# Mutations in a nanobody modelled against a SKP1-like protein

The target was a SKP1-like protein from Rosoideae.

Target sequence: MSKVVRLRSSNNEVFEAAECMITMSKTIRTMINRFQDDQVVIIPLERVDSKTLATVREWCENHVTKSTQKQHQFVEGLDVDVLLHLLNTANYLDMKELGDHMREAIAERAQRKALEEIDPRSFHATVF

Starting nanobody (the binder), numbered sequentially along the chain: EVQLVESGGGLVQAGGSLRLSCVASGIITDNELLAWYRQPPGNERDWVATIIQGYTIYADSVKGRFTVSRDNAKNTLYLQMNSLEPEDTATYYCWDFDSDIWGQGTLVTVSS

Predicted structure:
Amino acid sequence: MSKVVRLRSSNNEVFEAAECMITMSKTIRTMINRFQDDQVVIIPLERVDSKTLATVREWCENHVTKSTQKQHQFVEGLDVDVLLHLLNTANYLDMKELGDHMREAIAERAQRKALEEIDPRSFHATVF
Amino acid sequence: EVQLVESGGGLVQAGGSLRLSCVASGIITDNELLAWYRQPPGNERDWVATIIQGYTIYADSVKGRFTVSRDNAKNTLYLQMNSLEPEDTATYYCWDFDSDIWGQGTLVTVSS
């Protein structure tokens, strides 16, 4: 039986950890390994609030289902400051795939905005 | 180990200009993500601008007034701030994503 793992956010909300988050976060796995008993484990994440944890969970679920369309829609729905926040969160949680994706998304957004300033009429949104 | 040191802050009147510098004591490549943030007194740290792969993006509140550039030969990131407003008063920080290192900050005070 897998132990029950819960995450406590910086704003003190407690959530059951999704399997994909455990799989992808070395920080979470390291903390779980400190508790070898079959008990409920509460992992304090003092630098991540509950809204950010929910966002990371959505990303993880899209990633494990290999839904490139859902991941693209997810990224397109986020402003740059949120992408940067998720990138910083990925460093804290040691989630390499999340960090790589957020960095790529920020770079793509920056390139797209640069092209829009050169000729906004010739730029189209068919790249999805 | 990378260290970041900001400088160029000071007191300036509204409408004035300042250029901030962030000097890195490590290797910075063209592919690195570098950013400016600011923390107004009593407030949270806010994103200002980012440079990545030679492209720049700015927060709406500073677009058209601030310009990010860098000099890789000097390992320096710049923030040129024009048409300063009192709302721009803050401690300005640079951030290097790859090292997750923040500088100590440089204070900018814009008086009316």

All structures and binding outcomes were computational estimates, and none was measured.

1. The first design carried Y55→T in the binder's CDR2, where tyrosine had lain against target A110, Q111 and A114. Binding was expected to fall sharply relative to the starting design. Threonine reached only A110, which suggested that the long aromatic side chain helped by spanning this stretch of helix.

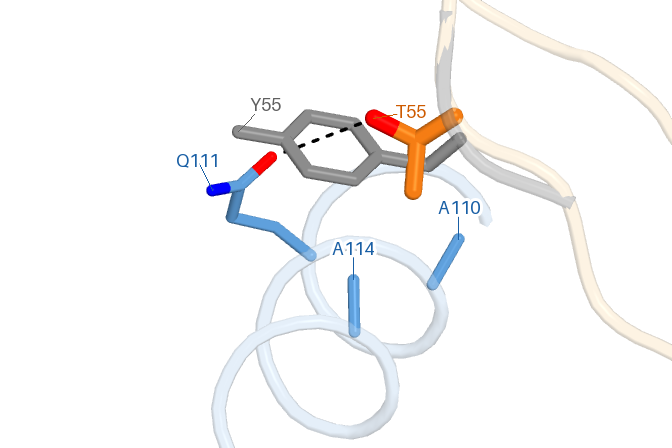
Y55→T beside target A110, Q111 and A114, with the old side chain gray, the new one orange and target residues blue. Dashes in these pictures mark polar contacts in a single prediction; the text counts only contacts that most of the models share.

2. I52→W replaced a CDR2 isoleucine that rested on target R103 and A107. According to the structural model, the mutation greatly decreased binding. The binder could not be placed reliably, perhaps because the indole ring was too bulky for a site so close to the helix.

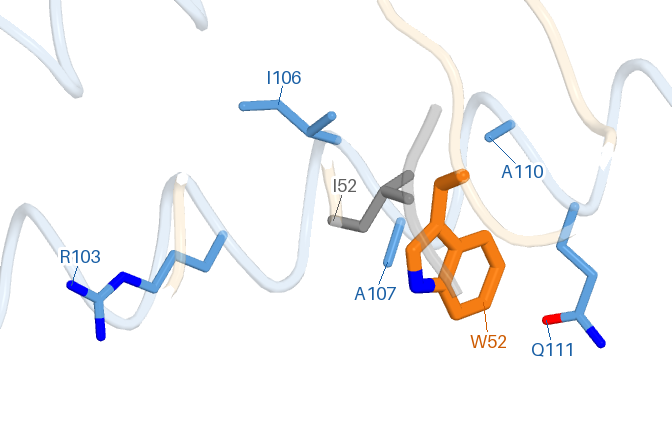
I52→W with target R103, I106, A107, A110 and Q111.

3. Y55→P removed the binder tyrosine that covered target A110, Q111 and A114. The interface was predicted to become much weaker, and no dependable binding arrangement emerged. Proline lacks tyrosine's reach and also restricts the backbone, so it may have distorted CDR2.

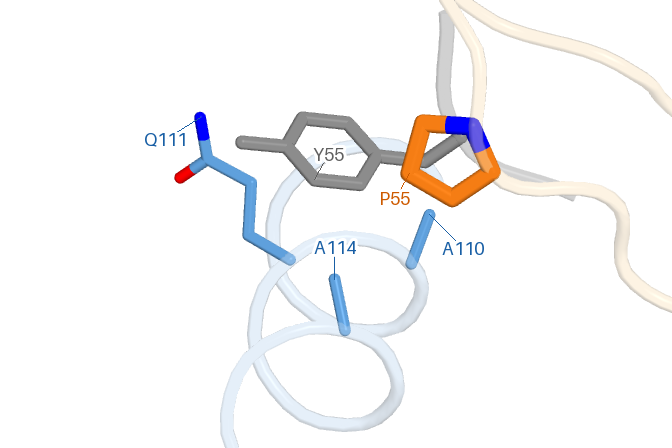
Y55→P with target A110, Q111 and A114.

4. L33→F enlarged a CDR1 leucine that met target L84 and I106. Binding was expected to decrease relative to the starting design. Phenylalanine touched target L87 and R103 instead, and binder F97 lost contact with target N91. The rigid ring apparently fitted this aliphatic patch less well than leucine.

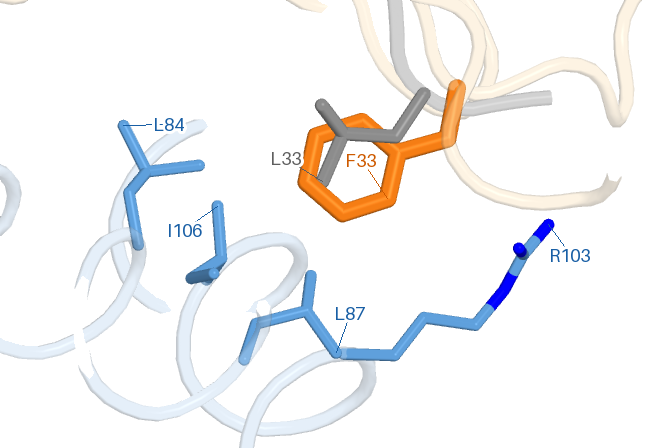
L33→F with target L84, L87, R103 and I106.

5. Y55→S put a small polar residue in place of the binder tyrosine lying along target A110, Q111 and A114. In the model, this decreased binding. Serine retained only A110, and binder K63 came close to target K113. Lost packing and repulsion between the lysines may both have contributed, although neither explained why serine cost less than threonine.

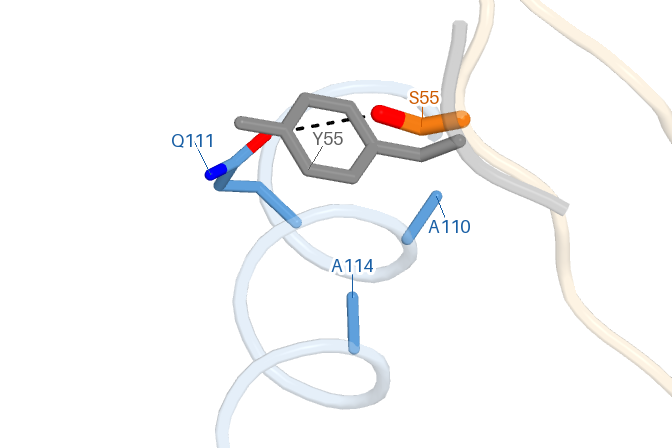
Y55→S with target A110, Q111 and A114.

6. I57→W altered a CDR2 isoleucine seated among target V80, R109, A110 and K113. The predicted interface became far weaker, and the binder's position was left uncertain. Tryptophan was probably too large for a site bounded by small hydrophobic residues and the stems of basic side chains.

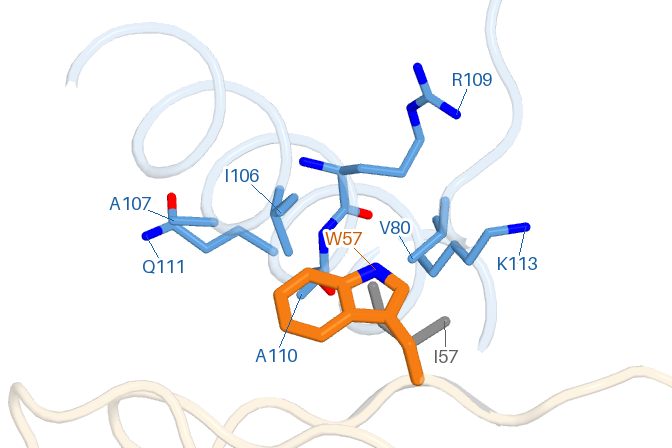
I57→W laid onto the earlier design's pose, with target V80, I106, A107, R109, A110, Q111 and K113.

7. E32→D shortened a CDR1 glutamate that only grazed target R103. Binding was expected to drop steeply relative to the starting design, and the model found no convincing complex. The charge was unchanged, and so marginal a contact did not explain the size of the loss.

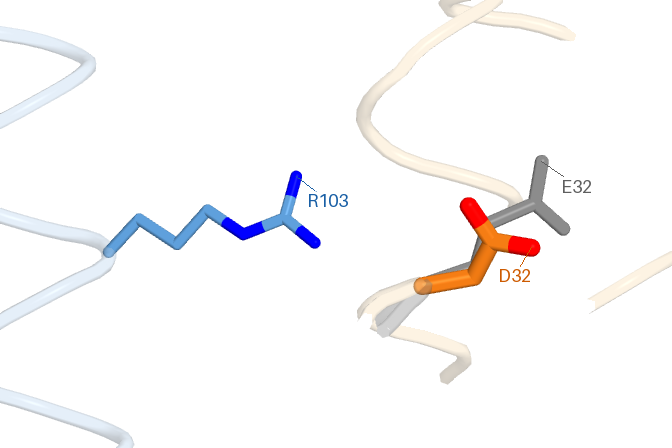
E32→D with target R103.

8. D100→F replaced a CDR3 aspartate that lay against target N91. According to the model, binding increased, and this became the best design so far. Phenylalanine contacted both N88 and N91, while binder W95 gained a hydrogen bond to target N88. Binder F97 exchanged its packing against target N91 and R103 for L84 and N88. The ring probably covered this uncharged surface better than a carboxylate, which is costly to strip of water.

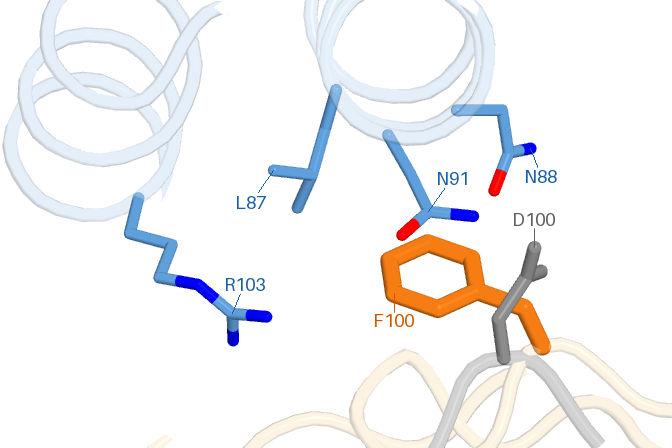
D100→F with target L87, N88, N91 and R103.

9. With F100 retained, I57→L changed the branching of the binder residue that now touched target V80, A110 and K113. The interface was predicted to become neither stronger nor weaker, and isoleucine was kept. Leucine held those contacts and added R109, while binder I52 lost target I106. Similar size and hydrophobicity probably made the exchange tolerable.

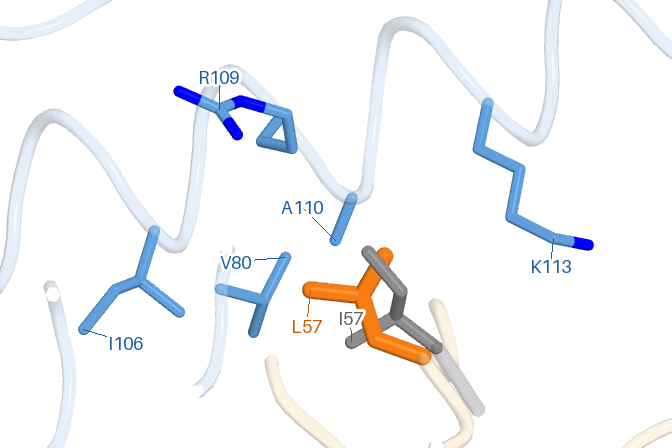
I57→L with target V80, I106, R109, A110 and K113.

10. Q53→V replaced a CDR2 glutamine that brushed target A107 and Q111. Binding was expected to decline greatly relative to the best design so far. No reliable placement was obtained, and the faint original contacts offered little explanation. A β-branched residue may have suited the loop poorly.

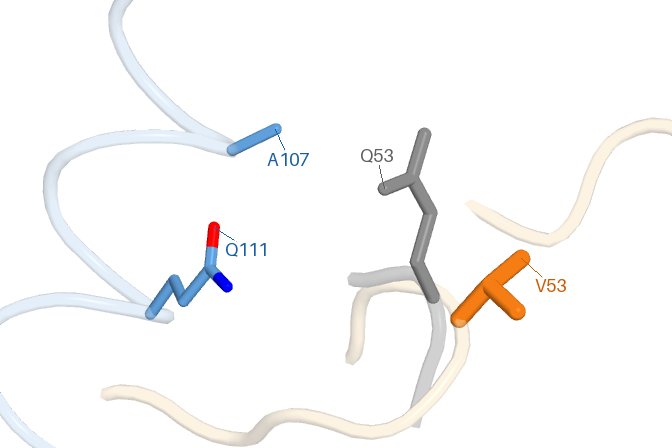
Q53→V with target A107 and Q111.

11. I52→T introduced a hydroxyl group where the binder's isoleucine now lay against target I106 and A107. The model indicated a large decrease in binding and gave no trustworthy arrangement of the partners. With tryptophan also disfavored here, the site seemed to call for both moderate size and a nonpolar surface.

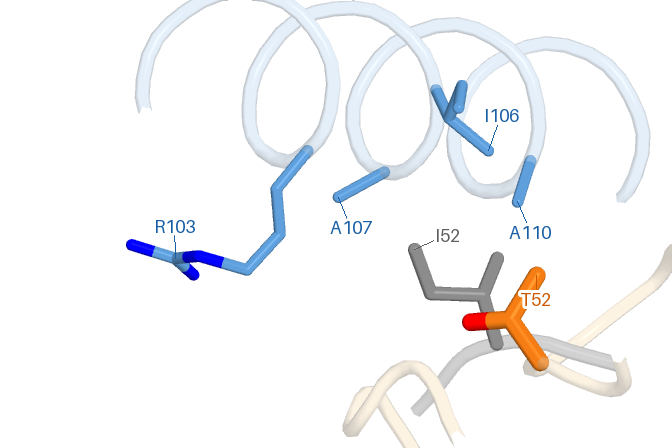
I52→T with target R103, I106, A107 and A110.

12. I57→P replaced the binder isoleucine in contact with target V80, A110 and K113. The computed interface became much weaker, and the binder had no well-defined position. Proline has less reach and no backbone NH, so it may have disturbed both the packing and the local strand.

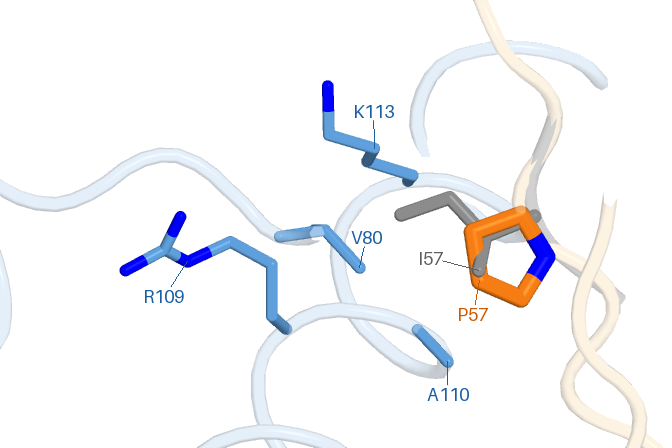
I57→P laid onto the earlier design's pose, with target V80, R109, A110 and K113.

13. W95→Y exchanged a CDR3 tryptophan that lay against target N88 and formed a hydrogen bond with it. Binding was expected to increase, making the variant with D100→F/W95→Y the best design so far. Tyrosine preserved both interactions, while binder I52 lost contact with target I106. The contacts did not account for the gain, though the smaller ring and its hydroxyl may have met the asparagine at a better angle.

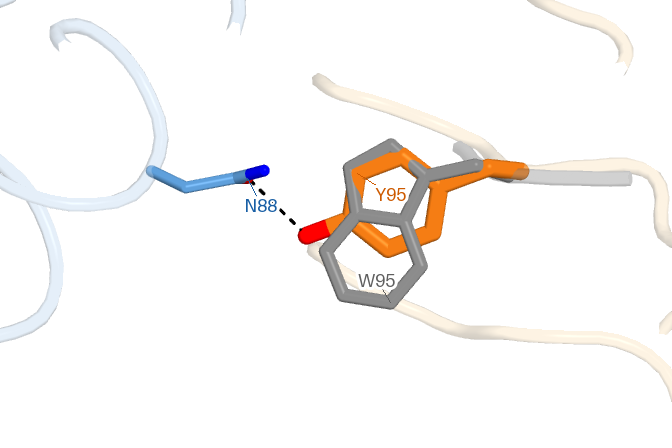
W95→Y with target N88.

14. I57→W was next made alongside Y95 and F100, where the binder's isoleucine touched target V80, R109, A110 and K113. According to the model, binding decreased greatly. Tryptophan kept these partners, but binder W47, I52 and Y55 lost their packing against target V80, A107 and Q111, respectively. Binder N31 gained a backbone hydrogen bond to target R103, and binder L33 and T50 picked up target R103 and L84. The bulky ring appeared to shift the binder, at a cost the new contacts did not repay.

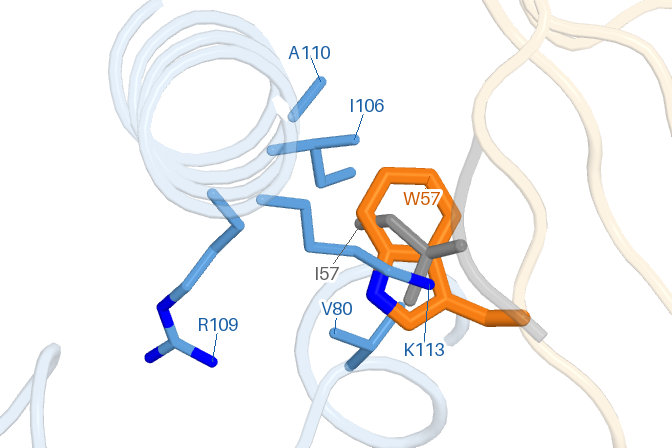
I57→W with target V80, I106, R109, A110 and K113.

15. I57→L, in the same background, again altered the binder residue among target V80, R109, A110 and K113. Predicted interface strength stayed about level with the best design so far, and isoleucine remained. Leucine kept all but R109. Since it had gained that contact earlier with equally little effect, touching R109 seemed less important than fitting the site.

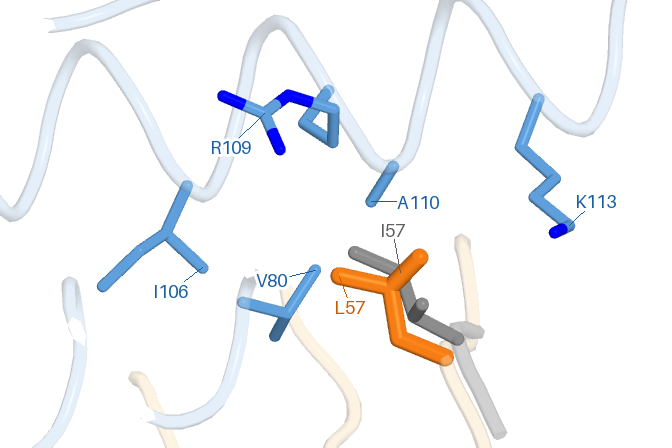
I57→L with target V80, I106, R109, A110 and K113.

16. Y55→T was made with Y95 and F100 present, where the binder's tyrosine covered target A110, Q111 and A114 and also formed a hydrogen bond to Q111. Binding was expected to stay roughly level with the best design so far, and tyrosine was retained. Threonine again reached only A110, and binder I57 lost target R109. The local contacts did not explain the contrast with the first design. The altered CDR3 may have made the complex less dependent on this tyrosine.

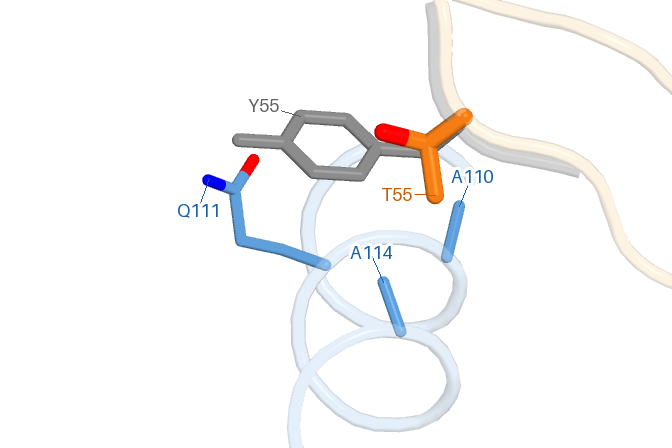
Y55→T with target A110, Q111 and A114.

The best design overall was the thirteenth, carrying D100→F/W95→Y. It was predicted to bind far better than the starting nanobody, although confidence in its modelled interface was only moderate.

Final sequence: EVQLVESGGGLVQAGGSLRLSCVASGIITDNELLAWYRQPPGNERDWVATIIQGYTIYADSVKGRFTVSRDNAKNTLYLQMNSLEPEDTATYYCYDFDSFIWGQGTLVTVSS

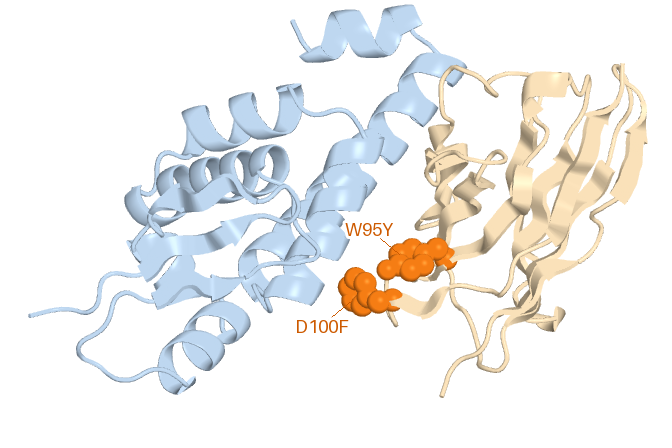
The whole final complex, with the target pale blue, the binder pale orange and the side chains that differ from the start as orange spheres.

On this helical target surface, the predictions favored aromatic CDR3 residues over target L84, L87, N88 and N91. Binder Y95 supplied a hydrogen bond to N88, F97 lay against L84, L87 and N88, and F100 finally settled against L87 and N91. Medium-sized aliphatic residues were preferred at binder 33 (leucine, against target L84 and I106), 52 (isoleucine, against A107) and 57 (isoleucine or leucine, near V80, A110 and K113). Tyrosine at binder 55 spanned target A110, Q111 and A114, but its advantage over threonine faded once CDR3 had changed.

The final model also placed binder W47 against target V80, D81 and L84, with salt bridges from binder D98 to target R103 and from binder K63 to target E117, though none of these binder residues was varied. The predictions argued against large aromatic rings at binder 33, 52 and 57, threonine at 52, and proline at 55 or 57. They also favored keeping binder E32 and Q53, where the substitutions tried were costly despite minimal contact with the target.